# A nanobody and its interface with a bacterial toxin

The target, a bacterial toxin: MKQFKWDSTKNAWLKKNRGISFEDILLDIQNGKLLDKVETSNPEKYPGQKIFIVDHDGYCVLVPHIEIDAMIFLKTLFPSRVATKIYKSMLTTASVKKGGKGDR

The starting nanobody, numbered sequentially along the chain: QVQLQESGGGLVQPGGSLRLSCAASGFTFSSRSMRWYRQAPGEEREFVAFINTIGDRTNYADSVKGRFTISRDNGKNTLYLQMNSLKPEDTAVYFCVAVSSSFGYSWGQGTQVTVSS

Modelled complex:
Amino acid sequence: MKQFKWDSTKNAWLKKNRGISFEDILLDIQNGKLLDKVETSNPEKYPGQKIFIVDHDGYCVLVPHIEIDAMIFLKTLFPSRVATKIYKSMLTTASVKKGGKGDR
Amino acid sequence: QVQLQESGGGLVQPGGSLRLSCAASGFTFSSRSMRWYRQAPGEEREFVAFINTIGDRTNYADSVKGRFTISRDNGKNTLYLQMNSLKPEDTAVYFCVAVSSSFGYSWGQGTQVTVSS
């Protein structure tokens, strides 16, 4: 299993400003909520950067990161309404109080 | 530029099988999640199946679950849909769809599947 690392100051900022921490994301991934891994849409600005698409409480959070050997360094995270629509059929809908209800 | 070419459609009797293929070019196939959609005459496009970039997660519409299998071969830049136990209600044009990391959809031209007794 690769180790996850992140900047603690950035993580505190995310908790305060976006209500989601890297610890929340790590738990989601460990609970089988990693939906996809994609490359950045801007490789010139972010060379080597990849993005996790994670189901967090029934909506998608995008997590840019760098993978180096046995380490994954998480850069930031943000919820995405567009990704939530794209991945809607795979999102958590049972037992969860909030989140998109899947439709076909 | 993204190019998607579906093939393998045709006329089949109920209970039969077809395998659709989608040859992809003009982009890094292994970096795109892929979908199959279908559209019956007079209907809106309907989600059929999803596969993520490396193929370790799939999802299906309830109407096809257990009968259809999506797969991909990243070495051959090809997406597949194995359709078994076909029913008349599966009659539609089937579209291969590639999804960019900015979530734009690129559509193939479609291939007709007709299930008729």

All structures and effects on binding described here were predicted by computer, not measured.

## The CDR3 loop

The first variant carried Val99Ile in CDR3. Val99 had no assignable contacts, because the starting nanobody could not be placed reliably on the toxin. The variant ranked far higher and became the parent sequence. Ile99 packed against the toxin's Ile86, and its extra carbon probably helped it reach this hydrophobic helix residue.

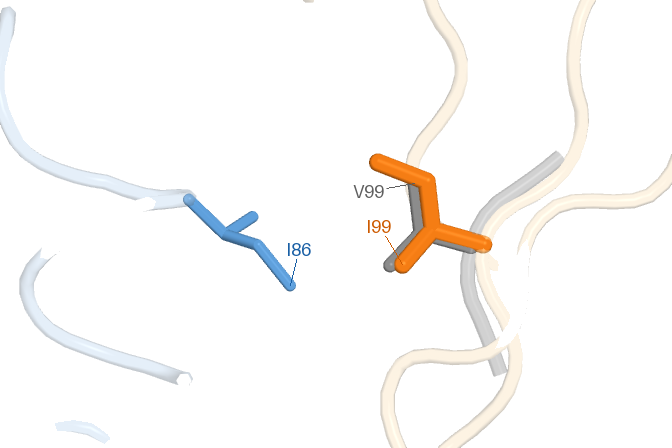
Val99Ile beside the toxin's Ile86, with the old side chain gray, the new one orange and target residues blue. These views use one predicted model apiece and draw its polar contacts as dashes; the description keeps to bonds found in a majority of the models.

Ser101Gly + Tyr105Glu replaced a serine that rested on the toxin's Val38 and hydrogen-bonded to the Glu39 backbone, and a tyrosine that grazed Ile86. This pair ranked lower. Gly101 only brushed the toxin and Glu105 made no lasting contact, while the nanobody's Arg35 and Ile99 both lost their hold on Ile86. Loosening that helix contact may explain the drop.

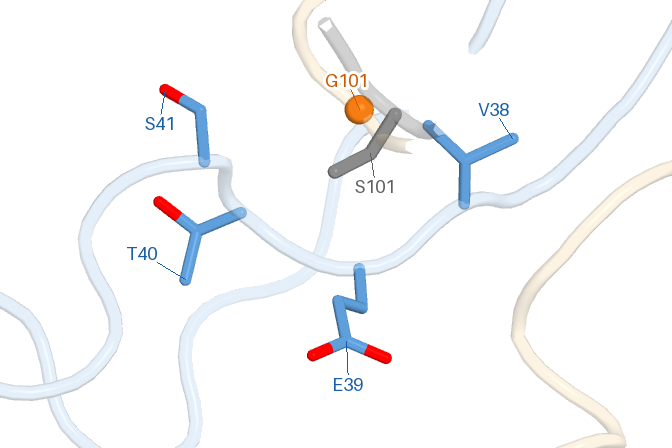
Ser101Gly near the toxin's Val38, Glu39, Thr40 and Ser41.

In Ser101Gly + Gly104Glu, the same serine was replaced along with a glycine that had no steady contact. The variant ranked higher, and both replacements were kept. The Gly101 backbone hydrogen-bonded to the toxin's Glu39, while Glu104 stayed free of the target. In CDR1, Ser31 gained hydrogen bonds to the toxin's Glu39 backbone and Lys50, and Arg32 packed against Glu39. The loops seemed to settle closer around Glu39. Since Ser101Gly had now appeared with opposite outcomes, its partner evidently mattered.

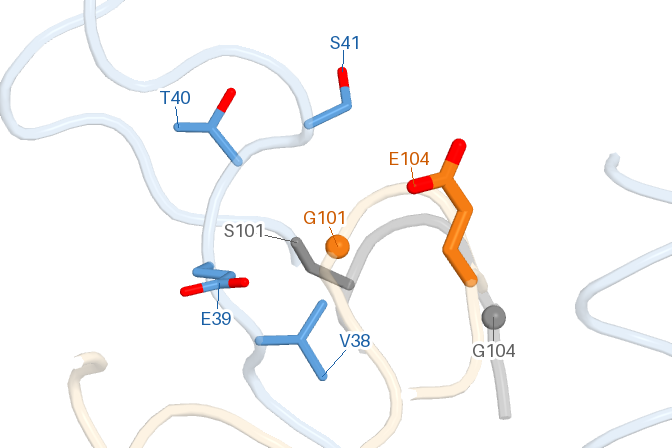
Ser101Gly + Gly104Glu, shown with the toxin's Val38, Glu39, Thr40 and Ser41.

Asn59Tyr + Gly101Gln involved that new glycine and a CDR2 asparagine that hydrogen-bonded to and lay against the toxin's Ser89. The result ranked far lower, with no reliable placement on the toxin. Both replacements added bulk at close contacts, so either could have crowded the interface.

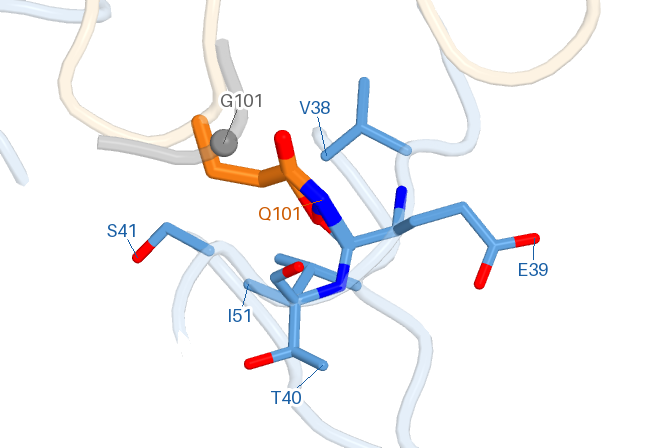
Gly101Gln with the toxin's Val38, Glu39, Thr40, Ser41 and Ile51.

## The loops along the toxin's strand and helix

Arg32Lys + Arg57Lys exchanged two arginines. Arg32 formed a salt bridge with the toxin's Glu39, while Arg57 hydrogen-bonded to the backbone of Gly32 and Leu34 and lay across Leu35 and Met90. Despite the conserved charge, the variant ranked far lower. Lys32 made no steady contact, Lys57 retained only Gly32 and Met90, and the nanobody's Ser31 lost its hydrogen bonds. Arginine's broad, flat tip can donate hydrogen bonds in several directions, a geometry that lysine probably could not reproduce.

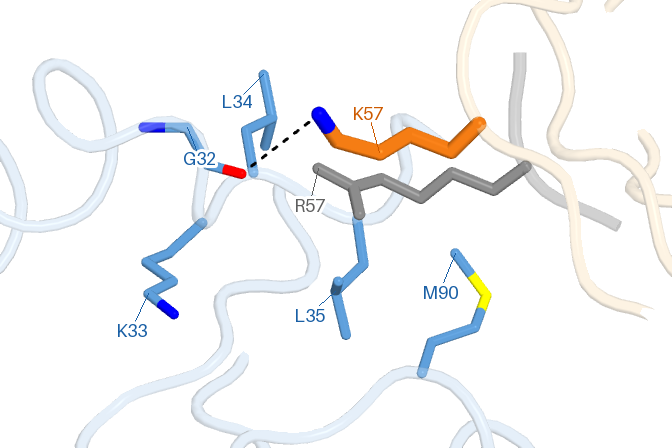
Arg57Lys beside the toxin's Gly32, Lys33, Leu34, Leu35 and Met90.

Ile54Gly removed a CDR2 side chain that only skimmed the toxin's Asp36. It ranked higher and entered the parent sequence. Gly54 touched Asp36 just as lightly, so the contacts did not explain the gain. Glycine may have eased the turn of the loop.

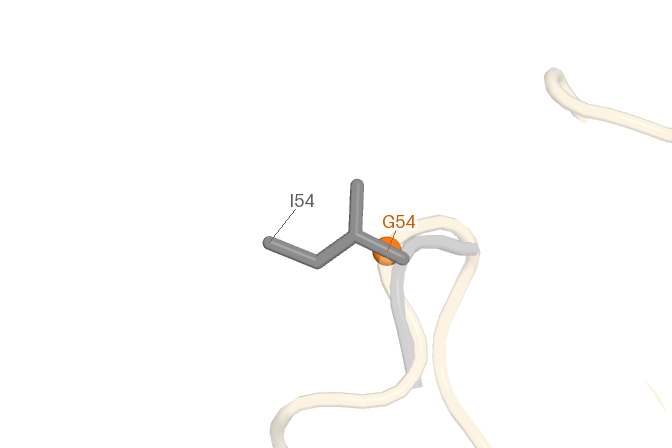
Ile54Gly, with no target residue near enough to be drawn.

Thr58Ile + Ile99Trp altered a threonine in faint contact with the toxin's Met90 and the isoleucine packed on Ile86. This combination ranked far lower and yielded no dependable binding geometry. Tryptophan may have been too large for the space beside the helix, although the replacement at 58 could also have contributed.

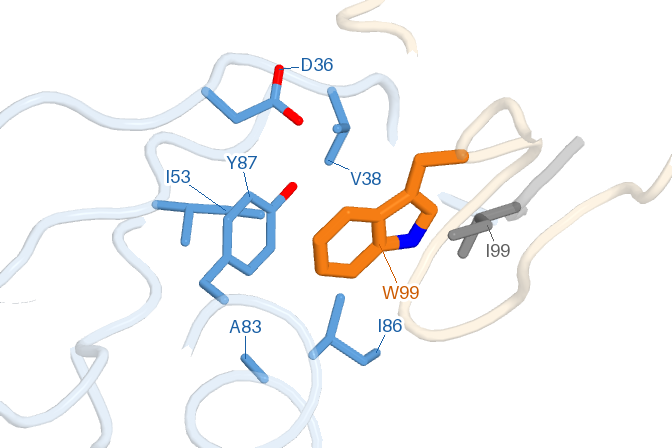
Ile99Trp among the toxin's Asp36, Val38, Ile53, Ala83, Ile86 and Tyr87.

Ser31Asp + Gly101Lys placed charges at two positions that hydrogen-bonded to the toxin's Glu39 through their backbones. Ser31 also packed on Glu39 and bonded to Lys50. The pair ranked far lower, and the complex became uncertain. Aspartate might have been repelled by Glu39, or lysine might not have fitted where glycine had approached so closely.

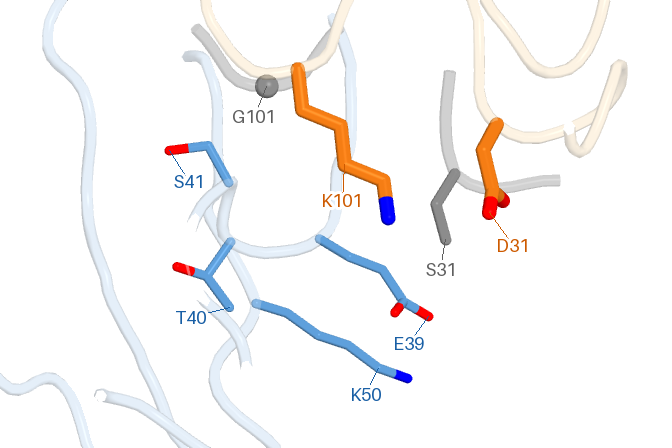
Ser31Asp + Gly101Lys near the toxin's Glu39, Thr40, Ser41 and Lys50.

Asn52Lys replaced a CDR2 residue that hydrogen-bonded to the backbone of the toxin's Leu35 and rested against Asp36. On its own, this replacement ranked far lower and left the nanobody without a convincing placement. A positive charge near an aspartate can look attractive, but the site apparently needed the short reach of asparagine's amide.

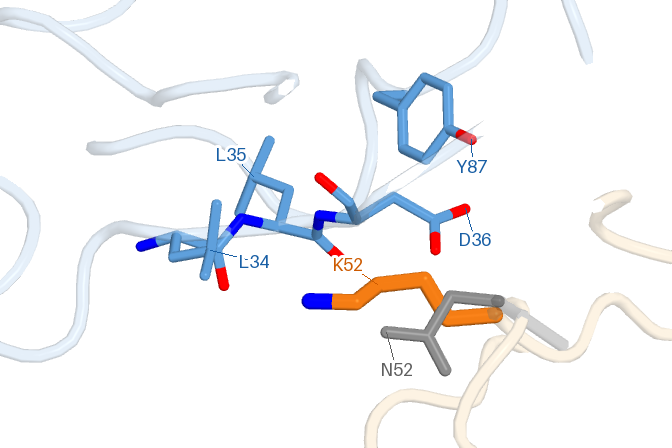
Asn52Lys laid onto the parent's pose, with the toxin's Leu34, Leu35, Asp36 and Tyr87.

Ser31Thr + Phe103Leu changed the serine bonded to the toxin's Glu39 and Lys50, together with a CDR3 phenylalanine nestled among Ile53, Leu62, Val82, Ala83 and Ile86. The variant ranked far lower. No trustworthy complex emerged, perhaps because leucine underfilled the hydrophobic pocket or because threonine's extra methyl group disturbed the fit at Glu39.

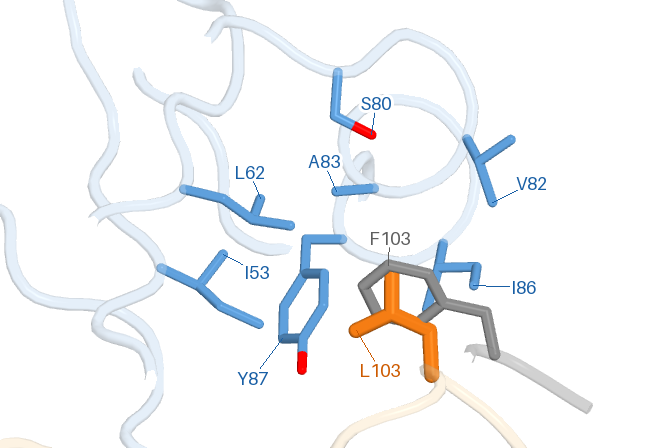
Phe103Leu with the toxin's Ile53, Leu62, Ser80, Val82, Ala83, Ile86 and Tyr87.

## The CDR1 and CDR2 surface

Ser33Val + Phe50Leu affected a serine that grazed the toxin's Asp36 and Tyr87 and a phenylalanine packed on Tyr87 and Met90. It ranked far lower than the parent sequence. The nanobody shifted, with Val33 bonding through its backbone to Asp36 and packing on Asp36, Tyr87 and Met90, while Leu50 kept only Met90. Ser31 traded the toxin's Glu39 and Lys50 for a backbone bond to Lys37. Arg32 gained packing on Val38, and Gly101 bonded to the Glu39 backbone, but the new contacts apparently could not make up for those lost.

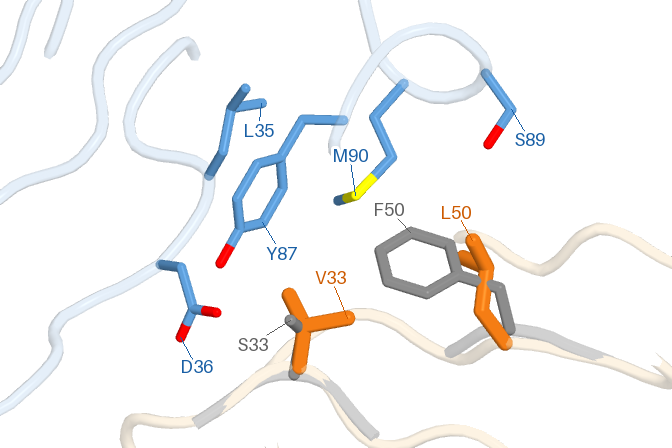
Ser33Val + Phe50Leu, with the old binder laid onto the new pose beside the toxin's Leu35, Asp36, Tyr87, Ser89 and Met90.

In Arg35His + Thr58Val, the arginine had hydrogen-bonded to the backbone of the toxin's Ile86, and the threonine had lightly touched Met90. The design ranked far lower. His35 merely brushed Ile86, and Val58 remained marginal. Ser31 also lost its hydrogen bonds and Arg32 its packing on the toxin's Glu39. Histidine was probably too short to take over the arginine's role.

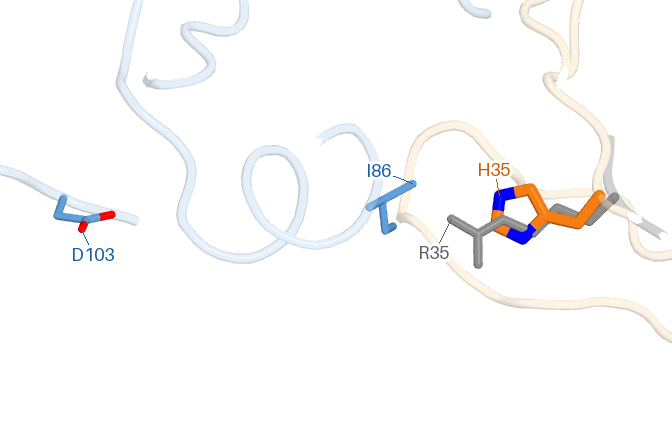
Arg35His with the toxin's Ile86 and Asp103.

Arg32Ser took away the side chain that packed on the toxin's Glu39 and formed a salt bridge with it. This single replacement ranked far lower. Ser32 had no stable contact, and the nanobody also lost the links from Ser31 to Lys50, Thr53 to Val38 and Gly101 to Glu39. As the earlier lysine variant had suggested, Arg32 seemed to steady the neighboring contacts as well as supplying a charge.

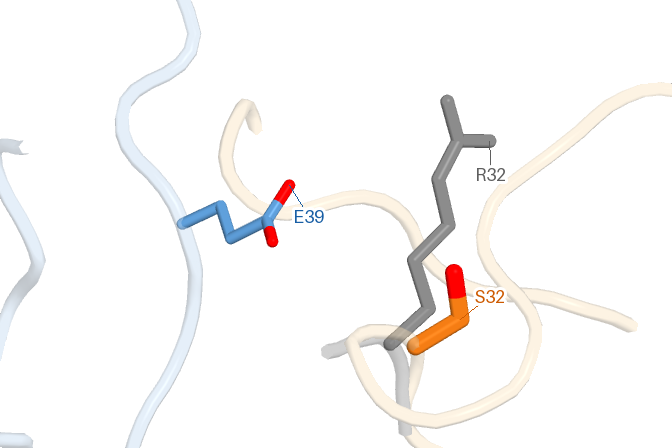
Arg32Ser beside the toxin's Glu39.

Arg35Phe replaced, this time alone, the arginine bonded to the toxin's Ile86 backbone. The ranking was far lower. Phe35 scarcely reached Ile86, and although Ser33 gained a hydrogen bond to the toxin's Asp36, Ser31 and Arg32 suffered the same losses as with histidine. Both results pointed to a need for a long hydrogen-bond donor here.

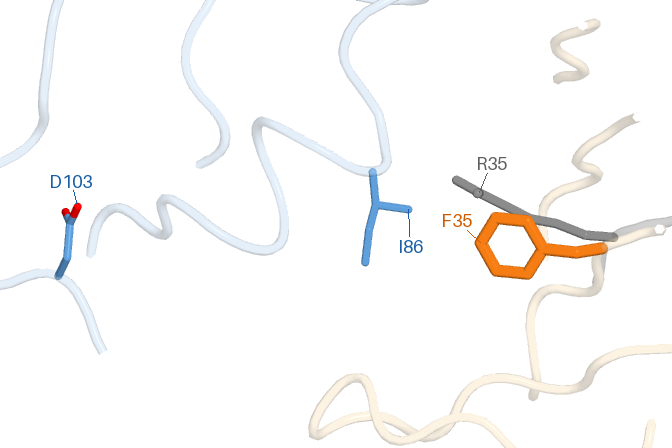
Arg35Phe with the toxin's Ile86 and Asp103.

Ser33Ala + Thr53Ser trimmed two side chains. Ser33 grazed the toxin's Asp36 and Tyr87, while Thr53 hydrogen-bonded to Asp36 and the Lys37 backbone and packed on Asp36 and Val38. The variant ranked higher and became the parent sequence. Ala33 kept the light contacts, and Ser53 preserved the hydrogen bonds without the packing. No new contact accounted for the gain, though the smaller residues may have let the loops sit more comfortably.

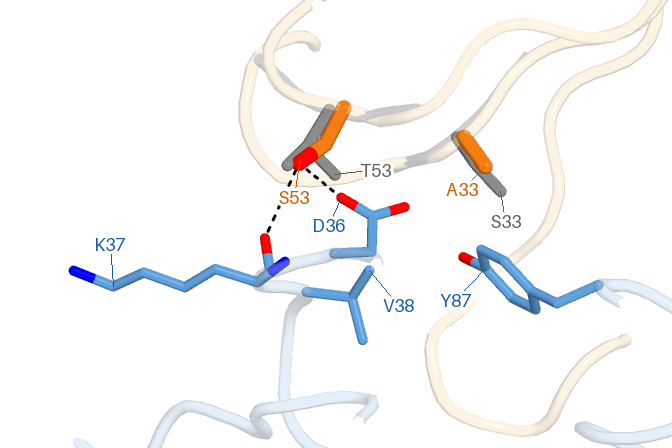
Ser33Ala + Thr53Ser near the toxin's Asp36, Lys37, Val38 and Tyr87.

Ser30Thr + Phe50Leu combined a position with no steady contact and the phenylalanine now packed on the toxin's Ile86, Tyr87 and Met90. This design ranked far lower. Thr30 stayed off the target, Leu50 again held only Met90, and both the Arg32 packing and the Gly101 bond to the toxin's Glu39 disappeared. Two poor results with Phe50Leu suggested that the aromatic ring mattered, although it was never replaced alone.

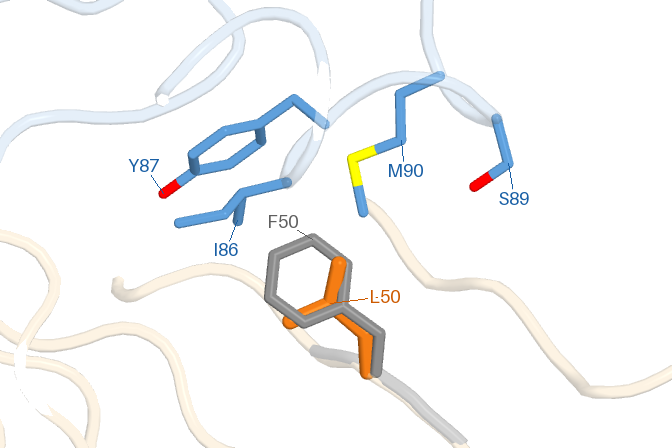
Phe50Leu beside the toxin's Ile86, Tyr87, Ser89 and Met90.

## The whole interface

The best design carried Ser33Ala + Thr53Ser + Ile54Gly + Val99Ile + Ser101Gly + Gly104Glu. It ranked far higher than the starting nanobody and had a confidently predicted interface.

Its sequence: QVQLQESGGGLVQPGGSLRLSCAASGFTFSSRAMRWYRQAPGEEREFVAFINSGGDRTNYADSVKGRFTISRDNGKNTLYLQMNSLKPEDTAVYFCVAISGSFEYSWGQGTQVTVSS

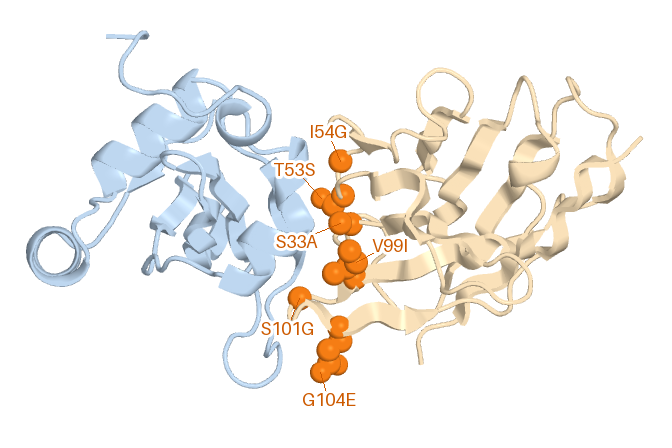
The final complex, with the toxin pale blue, the nanobody pale orange and side chains that differ from the start as orange spheres.

Against the toxin's helix, the predictions favored well-fitted hydrophobic side chains: Ile99 on Ile86, Phe50 across Ile86, Tyr87 and Met90, and Phe103 in the pocket between the helix and the toxin's Ile53 and Leu62. Arg35 and Asn59 added hydrogen bonds to the Ile86 backbone and Ser89.

Along the toxin's strand, they favored compact residues able to hydrogen-bond at close range: Asn52 and Ser53 at Leu35 to Lys37, and Ser31 and Gly101 at Glu39. Arginines flanked this stretch, with Arg32 pairing with Glu39 and Arg57 holding the backbone of the toxin's Gly32 and Leu34. Small residues also suited nanobody positions 33 and 54.

The predictions argued against replacing the arginines at 32 and 35 or putting lysine at 52. On the weaker evidence of paired replacements, they also disfavored lysine at 57, leucine in place of either interface phenylalanine, tryptophan at 99, and added bulk at 31, 59 or 101.